Mutating a nanobody against an arsenical resistance operon repressor

Our target was the arsenical resistance operon repressor from Actinomycetes, with this sequence: MALSQTVMASNATAELAQQLKALGDETRLNLLLKIAGTTCVDGACICDLTPDTKLAQSTVSHHMKLLVDAGLLKRSQKGKWAYFSLTPAASNILLALNLDPVMGSDNCCS

The starting nanobody, numbered sequentially like the target, was this: QVQLVESGGGLVQVGGSLRLSCVVSGSDRDLPFVGWYRQAPGKRREMVADIRFSGKINYAGSVKGRFTISRDNAKKTSYLQMNNVKPEDTGVYYCRLLLYGNYWGQGTQVTVSS

Folding the sequences together gives this model.
């Protein structure tokens, strides 16, 4: 039946829906675009991401975790600093929506 | 596995020209975002030119009118044509690709001498 077919097809779309839901927040979308625009070789460093948000560090960390859990970011630890980069899913979403990275000067936790 | 290899760097006299190339391997897709960046000694890496997802081309003010970015999707290659080079153009030039992630090449040295 058509309803059954819709439910079976929605499993593939459910993952995309969760990713888009994670991006349906202005703060998280802006963070993703800043990460996409990083000039740092190892990925965007947390120190470059927090200054312009006007949010507590714990709130920014929560947003970053939501992006990682949705499969939109990959987190890596190098020394005492966390670095973030886009996953293929995130890059495909930016491409599909024709959204350009936000370019800027990065300190790269130096 | 996506890899970027720059070539075409070297020694060039003030007022001269160089063409940098960046060949992308490990992907069958078109190159929707390509960029060229440079890093001079003691300075941060800066954007030189890019072609955005929208197809818009942007240049740093210091290179506008002298450098031209282009791409050839059939060859999976990005180019930076550098004309009328100046001493301040000296640095390591990196290509960048935003596709399935953020990829950088290893860099190619450009040295402008008088």
């Amino acid at each position: 039946m058509a309803l059954s077919q819709t439910v079976m097809a929605s499993n593939a779309t459910a993952e995309l829906a969760q990713q888009l839901k994670a991006l349906g927040d202005e703060t998280r979308l802006n963070l993703l675009l800043k990460i996409a625009g990083t000039t740092c070789v190892d990925g965007a460093c947390i120190c470059d991401l927090t200054p312009d948000t006007k949010l507590a560090q714990s709130t920014v960390s929560h947003h970053m975790k939501l992006l990682v859990d949705a499969g939109l970011l990959k987190r890596s630890q190098k020394g005492k600093w966390a670095y973030f980069s886009l996953t293929p899913a995130a890059s495909n979403i930016l491409l599909a929506l024709n959204l350009d990275p936000v370019m800027g000067s990065d300190n790269c936790c130096s | 596995q996506v890899q970027l290899v720059e070539s075409g760097g070297g020694l060039v006299q003030v007022g001269g020209s160089l063409r940098l190339s960046c060949v992308v391997s490990g992907s069958d897709r078109d190159l929707p975002f390509v960029g060229w960046y440079r890093q001079a000694p003691g300075k941060r890496r800066e954007m030189v030119a890019d072609i955005r997802f929208s197809g818009k081309i942007n240049y740093a003010g210091s290179v506008k009118g002298r450098f031209t970015i282009s791409r050839d999707n059939a060859k999976k290659t990005s180019y930076l044509q550098m004309n009328n080079v100046k001493p301040e153009d000296t640095g390591v030039y990196y290509c960048r690709l935003l596709l399935y992630g953020n990829y950088w090449g290893q860099g190619t040295q450009v040295t402008v001498s008088s």

Every structure and binding outcome I describe came from a prediction of the interface, and none was backed by experiment.

The first candidate carried S54N, in the binder's CDR2, and my read was a probable loss in affinity. The serine had only grazed target N98 and D100. The asparagine version could not be placed reliably on the target, so the contacts offered no explanation. The starting design remained the template, the one on which further mutations were made.

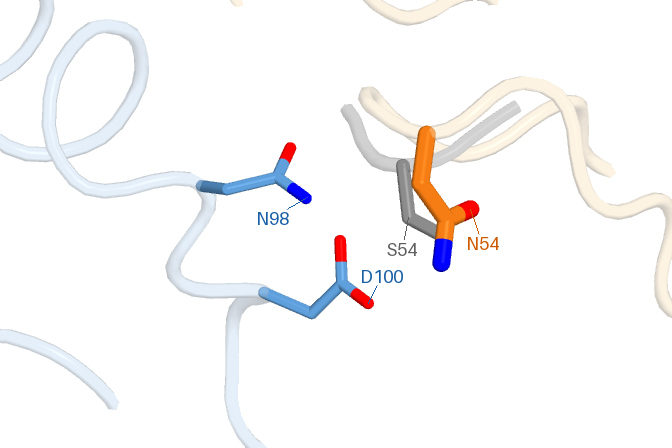
S54N is laid onto the earlier design's pose near target N98 and D100, with the old side chain gray, the new one orange and target residues blue. In every panel, a dashed line is a polar contact in that particular model; the discussion ignores those that don't recur across predictions.

The binder with R52I/R96Q was predicted to be a far weaker hit than the template. R52, in CDR2, had rested against target D100, while R96, in CDR3, had hydrogen-bonded to the backbone of target A36 and T38 and leaned on G37. No trustworthy pose emerged for the candidate. It gave up two long, positively charged side chains at once, so I could not divide the blame.

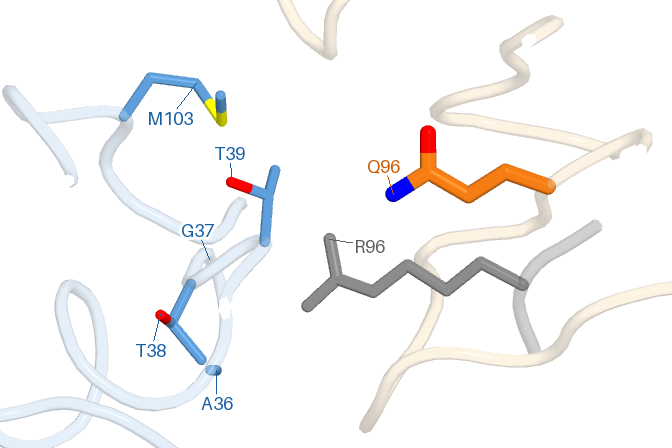
R96Q is shown with target A36, G37, T38, T39 and M103.

Computed affinity following R29K, in CDR1, turned out about unchanged. The arginine had hydrogen-bonded to target N92, whereas the lysine kept the charge but found no lasting partner. Elsewhere, the binder's framework residue Y37 picked up target M103. Perhaps the bond to N92 was worth little, or the new contact made up for it. The template kept R29.

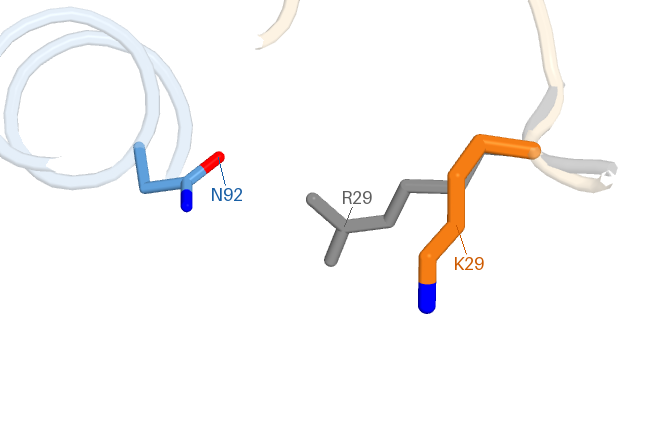
R29K is shown beside target N92.

L98P, in CDR3, was a probable improvement in binding. Leucine and proline both sat against target P101, and the differences lay around them. Binder R29 traded its bond to target N92 for contact with L95, binder F33 gained target D100, and binder Y37 gained target M103, although binder F53 let go of target L94. Proline restricts the backbone, so I inferred that it held the loop in a shape that suited the surrounding interface. This candidate became the template.

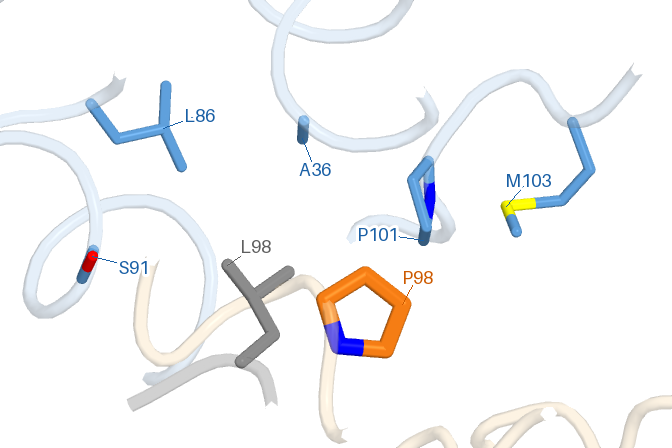
L98P is shown among target A36, L86, S91, P101 and M103.

With P32I, in CDR1, affinity was expected to decrease. The proline had lain against target L95, but isoleucine made no consistent contact, and binder P98 also came away from target P101. Isoleucine is amply hydrophobic, which suggested that the proline's shape mattered more than its greasiness. P32 stayed.

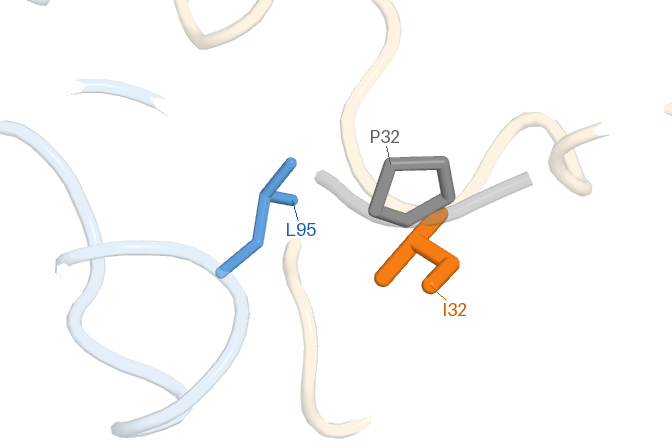
P32I is shown next to target L95.

Next I looked at R96H/Y100M, both in CDR3, and the prediction was sharply reduced binding. R96 had hydrogen-bonded to the backbone of target T38, which the shorter histidine merely brushed. Y100 had leaned on target L95, while methionine settled on nothing. Binder R29, F33 and Y37 also lost target L95, D100 and M103, respectively. Either mutation could have driven that broad loosening, and neither was kept.

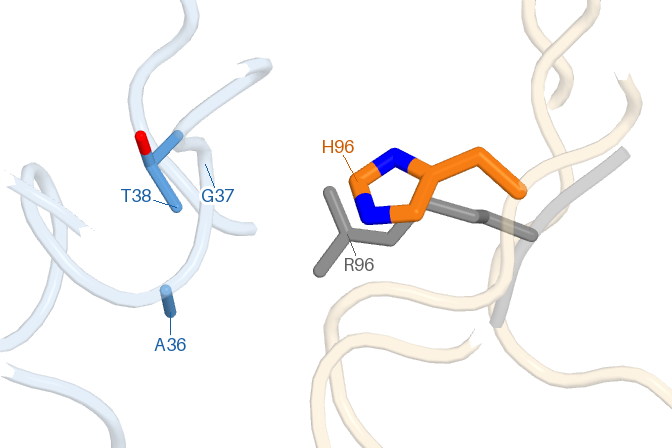
R96H is shown with target A36, G37 and T38.

My read on Y100W alone was a probable drop in affinity. Tryptophan met target L95 just as the binder's tyrosine had, so the contacts did not explain the result. The bulkier ring or the missing hydroxyl may have mattered. The template retained its tyrosine.

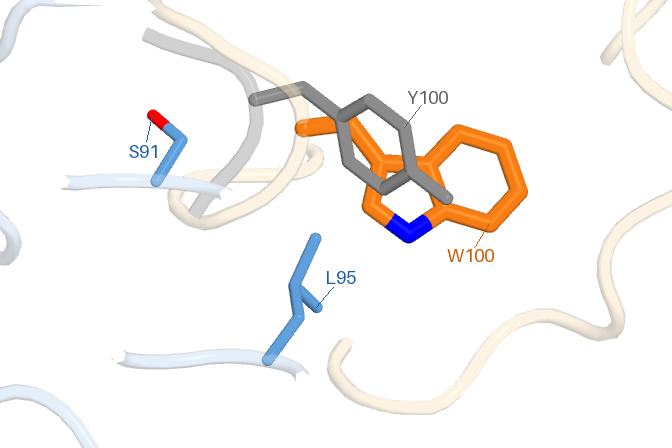
Y100W is shown near target S91 and L95.

The candidate with D50P, in CDR2, was modelled as a much weaker binder than the template. The aspartate had hardly reached target M103, and proline made fuller contact with it. But binder F33 lost its hold on target D100, P101 and M103. Proline lacks a backbone amide hydrogen and often distorts strands, so it may have disturbed the structure supporting that aromatic ring. The mutation was dropped.

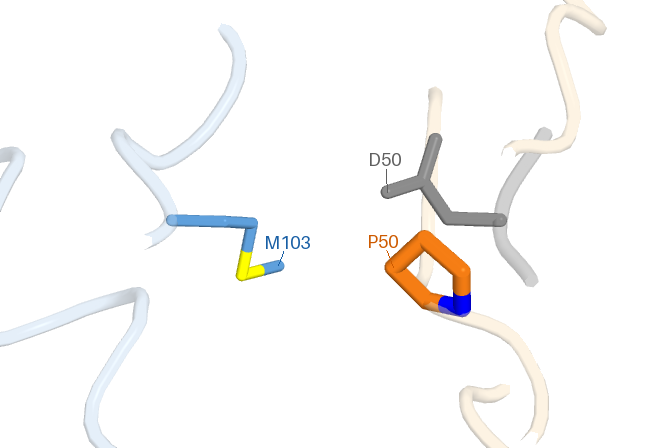
D50P is shown beside target M103.

Predicted affinity following P98H, back in CDR3, came out lower. Where proline had nestled against target P101, histidine only skimmed A36 and M103. Binder F33 lost target D100 and M103, and binder Y37 lost M103 too, undoing some of what had arrived with L98P. That fitted the idea that a compact, rigid residue here helped its neighbours into place. P98 remained.

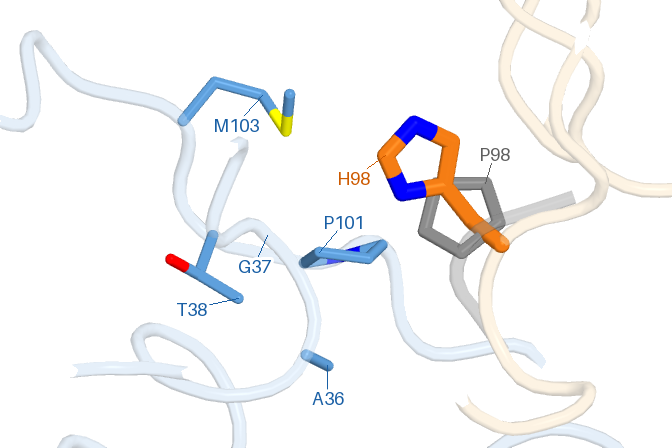
P98H is shown with target A36, G37, T38, P101 and M103.

L99F, next door in CDR3, probably impaired binding. The binder's leucine had made a backbone hydrogen bond to target S91 and lain against L94, L95 and P101. Phenylalanine preserved all of that and added target D100, but binder F33 lost D100 and binder P98 lost target P101. I suspected that the larger ring gained its contact by crowding its neighbours. The leucine stayed.

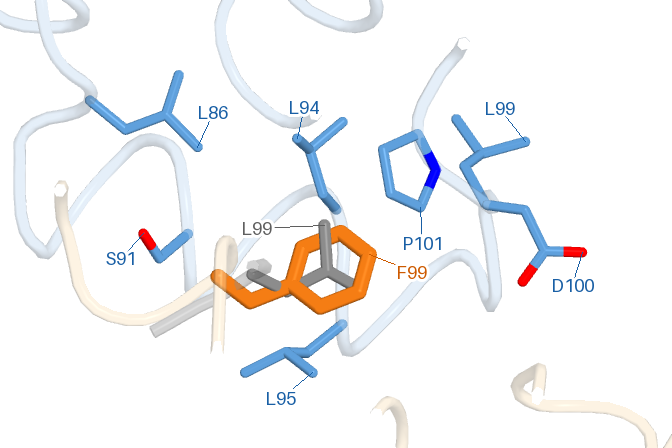
Binder L99F is shown among target L86, S91, L94, L95, L99, D100 and P101.

With R29W, in CDR1, affinity was likely to fall. In this template the arginine lay along target L95, presumably using the hydrocarbon part of its flexible side chain. Tryptophan found no stable contact, and binder P98 again lost target P101. A broad, stiff ring apparently could not lie the same way, and the template was unchanged.

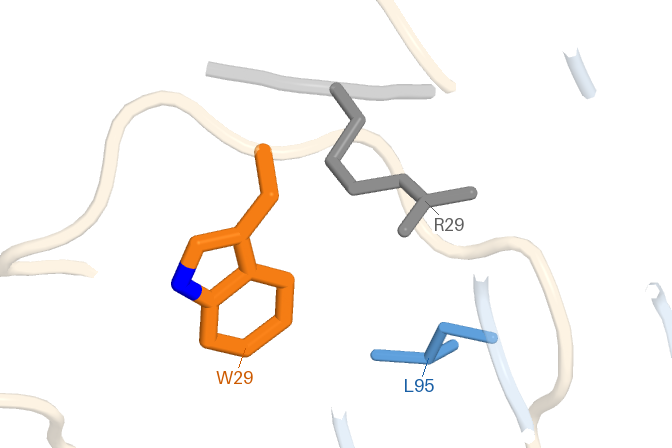
R29W is shown beside target L95.

Then I looked at R52L, in CDR2, where the predicted call was reduced binding. Both side chains touched target D100, so no lost contact accounted for it. One plausible reading was that a purely hydrophobic side chain made a poorer neighbour for an aspartate than a polar one did. It was not carried forward.

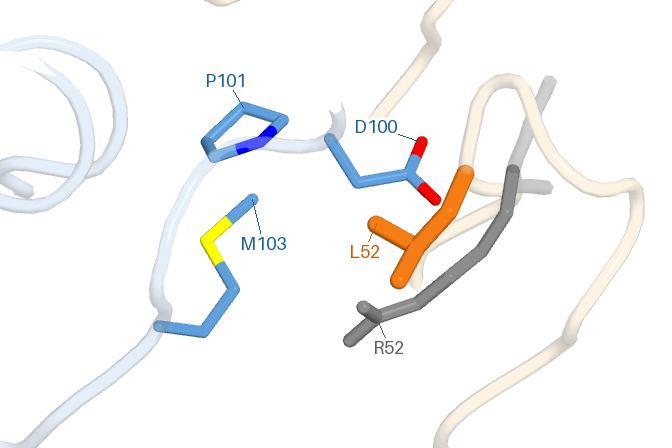
R52L is shown with target D100, P101 and M103.

My read on R52S/F53H, both in CDR2, was a probable gain in affinity. Serine only just reached target D100, where arginine had rested. F53 had spread across target L95, N98, L99 and D100, with a backbone hydrogen bond to D100, and histidine retained only N98. The contacts therefore thinned and did not explain the gain. Smaller polar residues may have suited the surroundings of that aspartate, but I could credit neither mutation alone. Both joined L98P in the template.

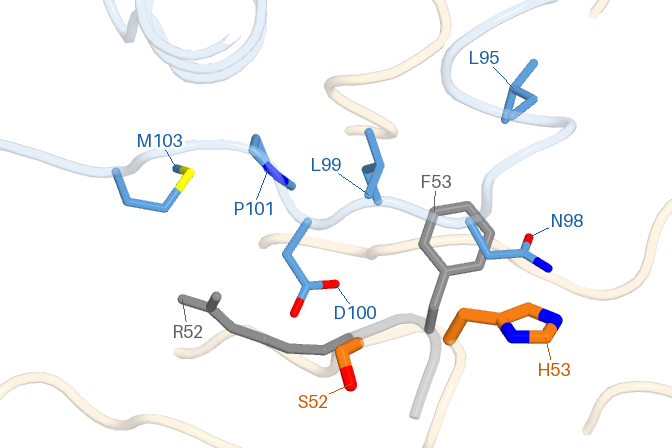
R52S/F53H is shown with target L95, N98, L99, D100, P101 and M103.

The binder with H53Y was predicted to be a comparable hit to this new template. Histidine and tyrosine each rested on target N98. Both offer a flat ring with a polar group, and the extra length of tyrosine seemed to add nothing. The histidine stayed.

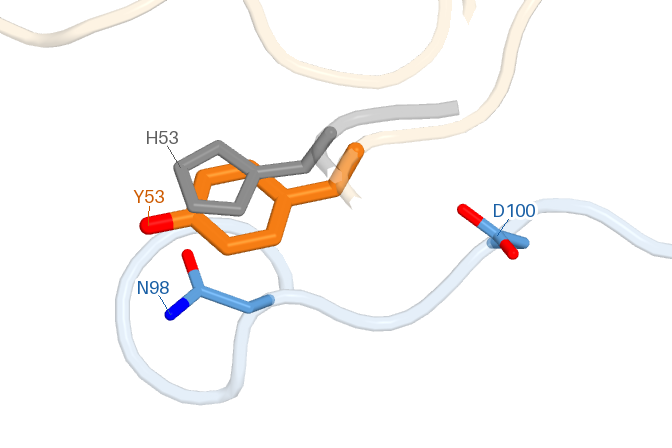
H53Y is shown near target N98 and D100.

Modelled affinity following R29K/P98Y, in CDR1 and CDR3, turned out far lower. Lysine exchanged the arginine's contact with target L95 for a hydrogen bond to N92, and tyrosine lay on target M103 instead of P101. Binder H53 gained target L95, but binder Y37 lost target M103, binder L99 lost target L94, and binder R96 lost its bond to the backbone of target A36. Since R29K had been neutral earlier, I suspected the bulky tyrosine, though that comparison involved a different template. Neither mutation was kept.

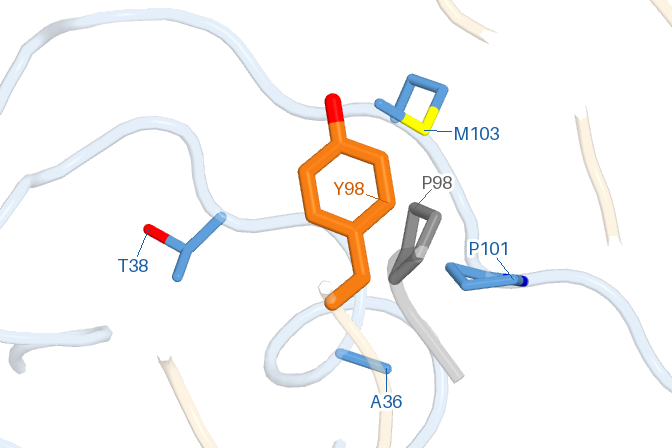
P98Y is shown with target A36, T38, P101 and M103.

F33N, in CDR1, was a probable impairment of binding, and a large one. The phenyl ring had covered target D100, P101 and M103. Asparagine hydrogen-bonded to D100 and still touched P101 but no longer reached M103, while binder R44 gained a bond to the backbone of target N107. The new polar contacts apparently could not replace a broad nonpolar face against proline and methionine. F33 remained.

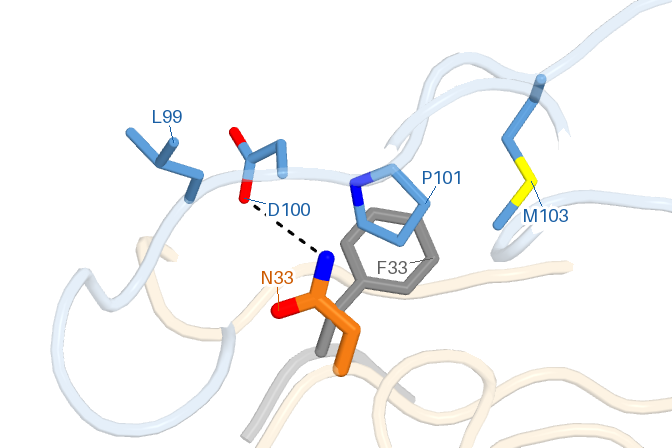
F33N is shown among target L99, D100, P101 and M103.

With R96K/L99F, both in CDR3, affinity was expected to decrease steeply. Arginine had bridged the backbone of target A36 and T38, whereas lysine, with the same charge but no forked head, held only T38. Phenylalanine kept the leucine's contacts with target S91, L94 and L95 and added target L33, A36, L99, D100 and P101. Binder R29 also gained a bond to the backbone of target L95. More contact evidently did not ensure a better fit. L99F had already fared poorly on an earlier template, so both mutations may have contributed, and both were discarded.

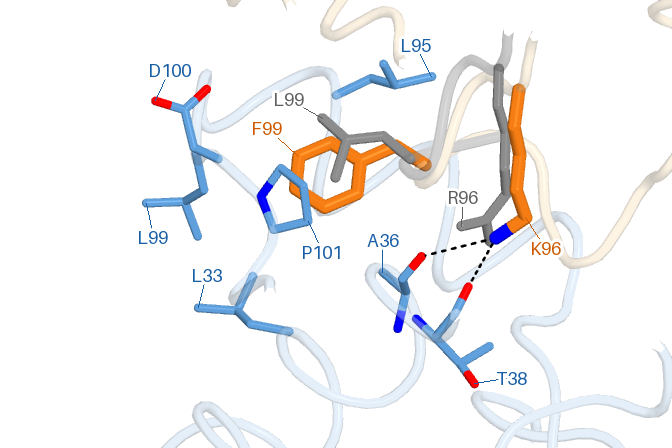
Binder R96K/L99F is shown with target L33, A36, T38, L95, L99, D100 and P101.

When I looked at L99A, the prediction was essentially no effect on binding. The binder's alanine preserved the backbone hydrogen bond to target S91 and the contact with L95, giving up L94. Set beside L99F, this suggested a position that worked largely through its backbone and tolerated shrinking better than growing. The template kept its leucine.

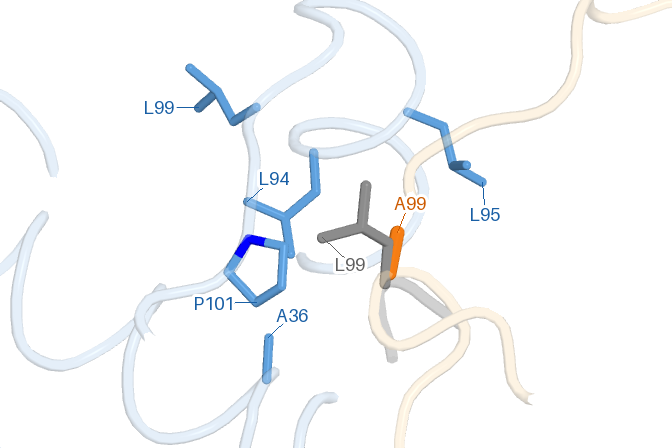
Binder L99A is shown with target A36, L94, L95, L99 and P101.

The best design overall thus carried R52S/F53H/L98P. It was predicted to bind far better than the starting nanobody, with moderate confidence in the modelled interface. This was its sequence: QVQLVESGGGLVQVGGSLRLSCVVSGSDRDLPFVGWYRQAPGKRREMVADISHSGKINYAGSVKGRFTISRDNAKKTSYLQMNNVKPEDTGVYYCRLPLYGNYWGQGTQVTVSS

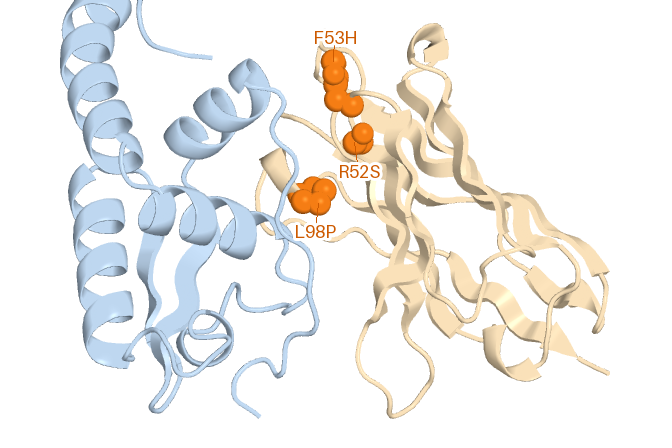
The whole final complex is shown with the target pale blue, the binder pale orange and the side chains that differ from the start as orange spheres.

So what did this target want from a binder? The predictions favored an aromatic face at binder position 33, over target D100, P101 and M103, and a compact proline at 98 against target P101. They favored arginine at 96, bonding to the backbone of target A36 and T38, although it was only ever replaced alongside another mutation. Around target L95 they favored binder R29, P32 and Y100, with leucine or alanine at 99, whose backbone bonded to target S91. In CDR2 they favored serine at 52 together with a polar ring, histidine or tyrosine, at 53 beside target N98.

The rest of the modelled interface was never mutated, so its preferences stayed open. Binder Y37 and W104 lay on target T39, with Y37 also reaching M103. Binder R44 bonded to target N107 and S110, and binder N102 to the backbone of target C40 and V41.

On the binder, the predictions argued against aromatic rings at 98 and 99, tryptophan at 29 or 100, isoleucine at 32, proline at 50, leucine at 52, and asparagine at 33 or 54. Above all, they favored keeping F33, R96 and P98 seated together over adding contacts at their expense.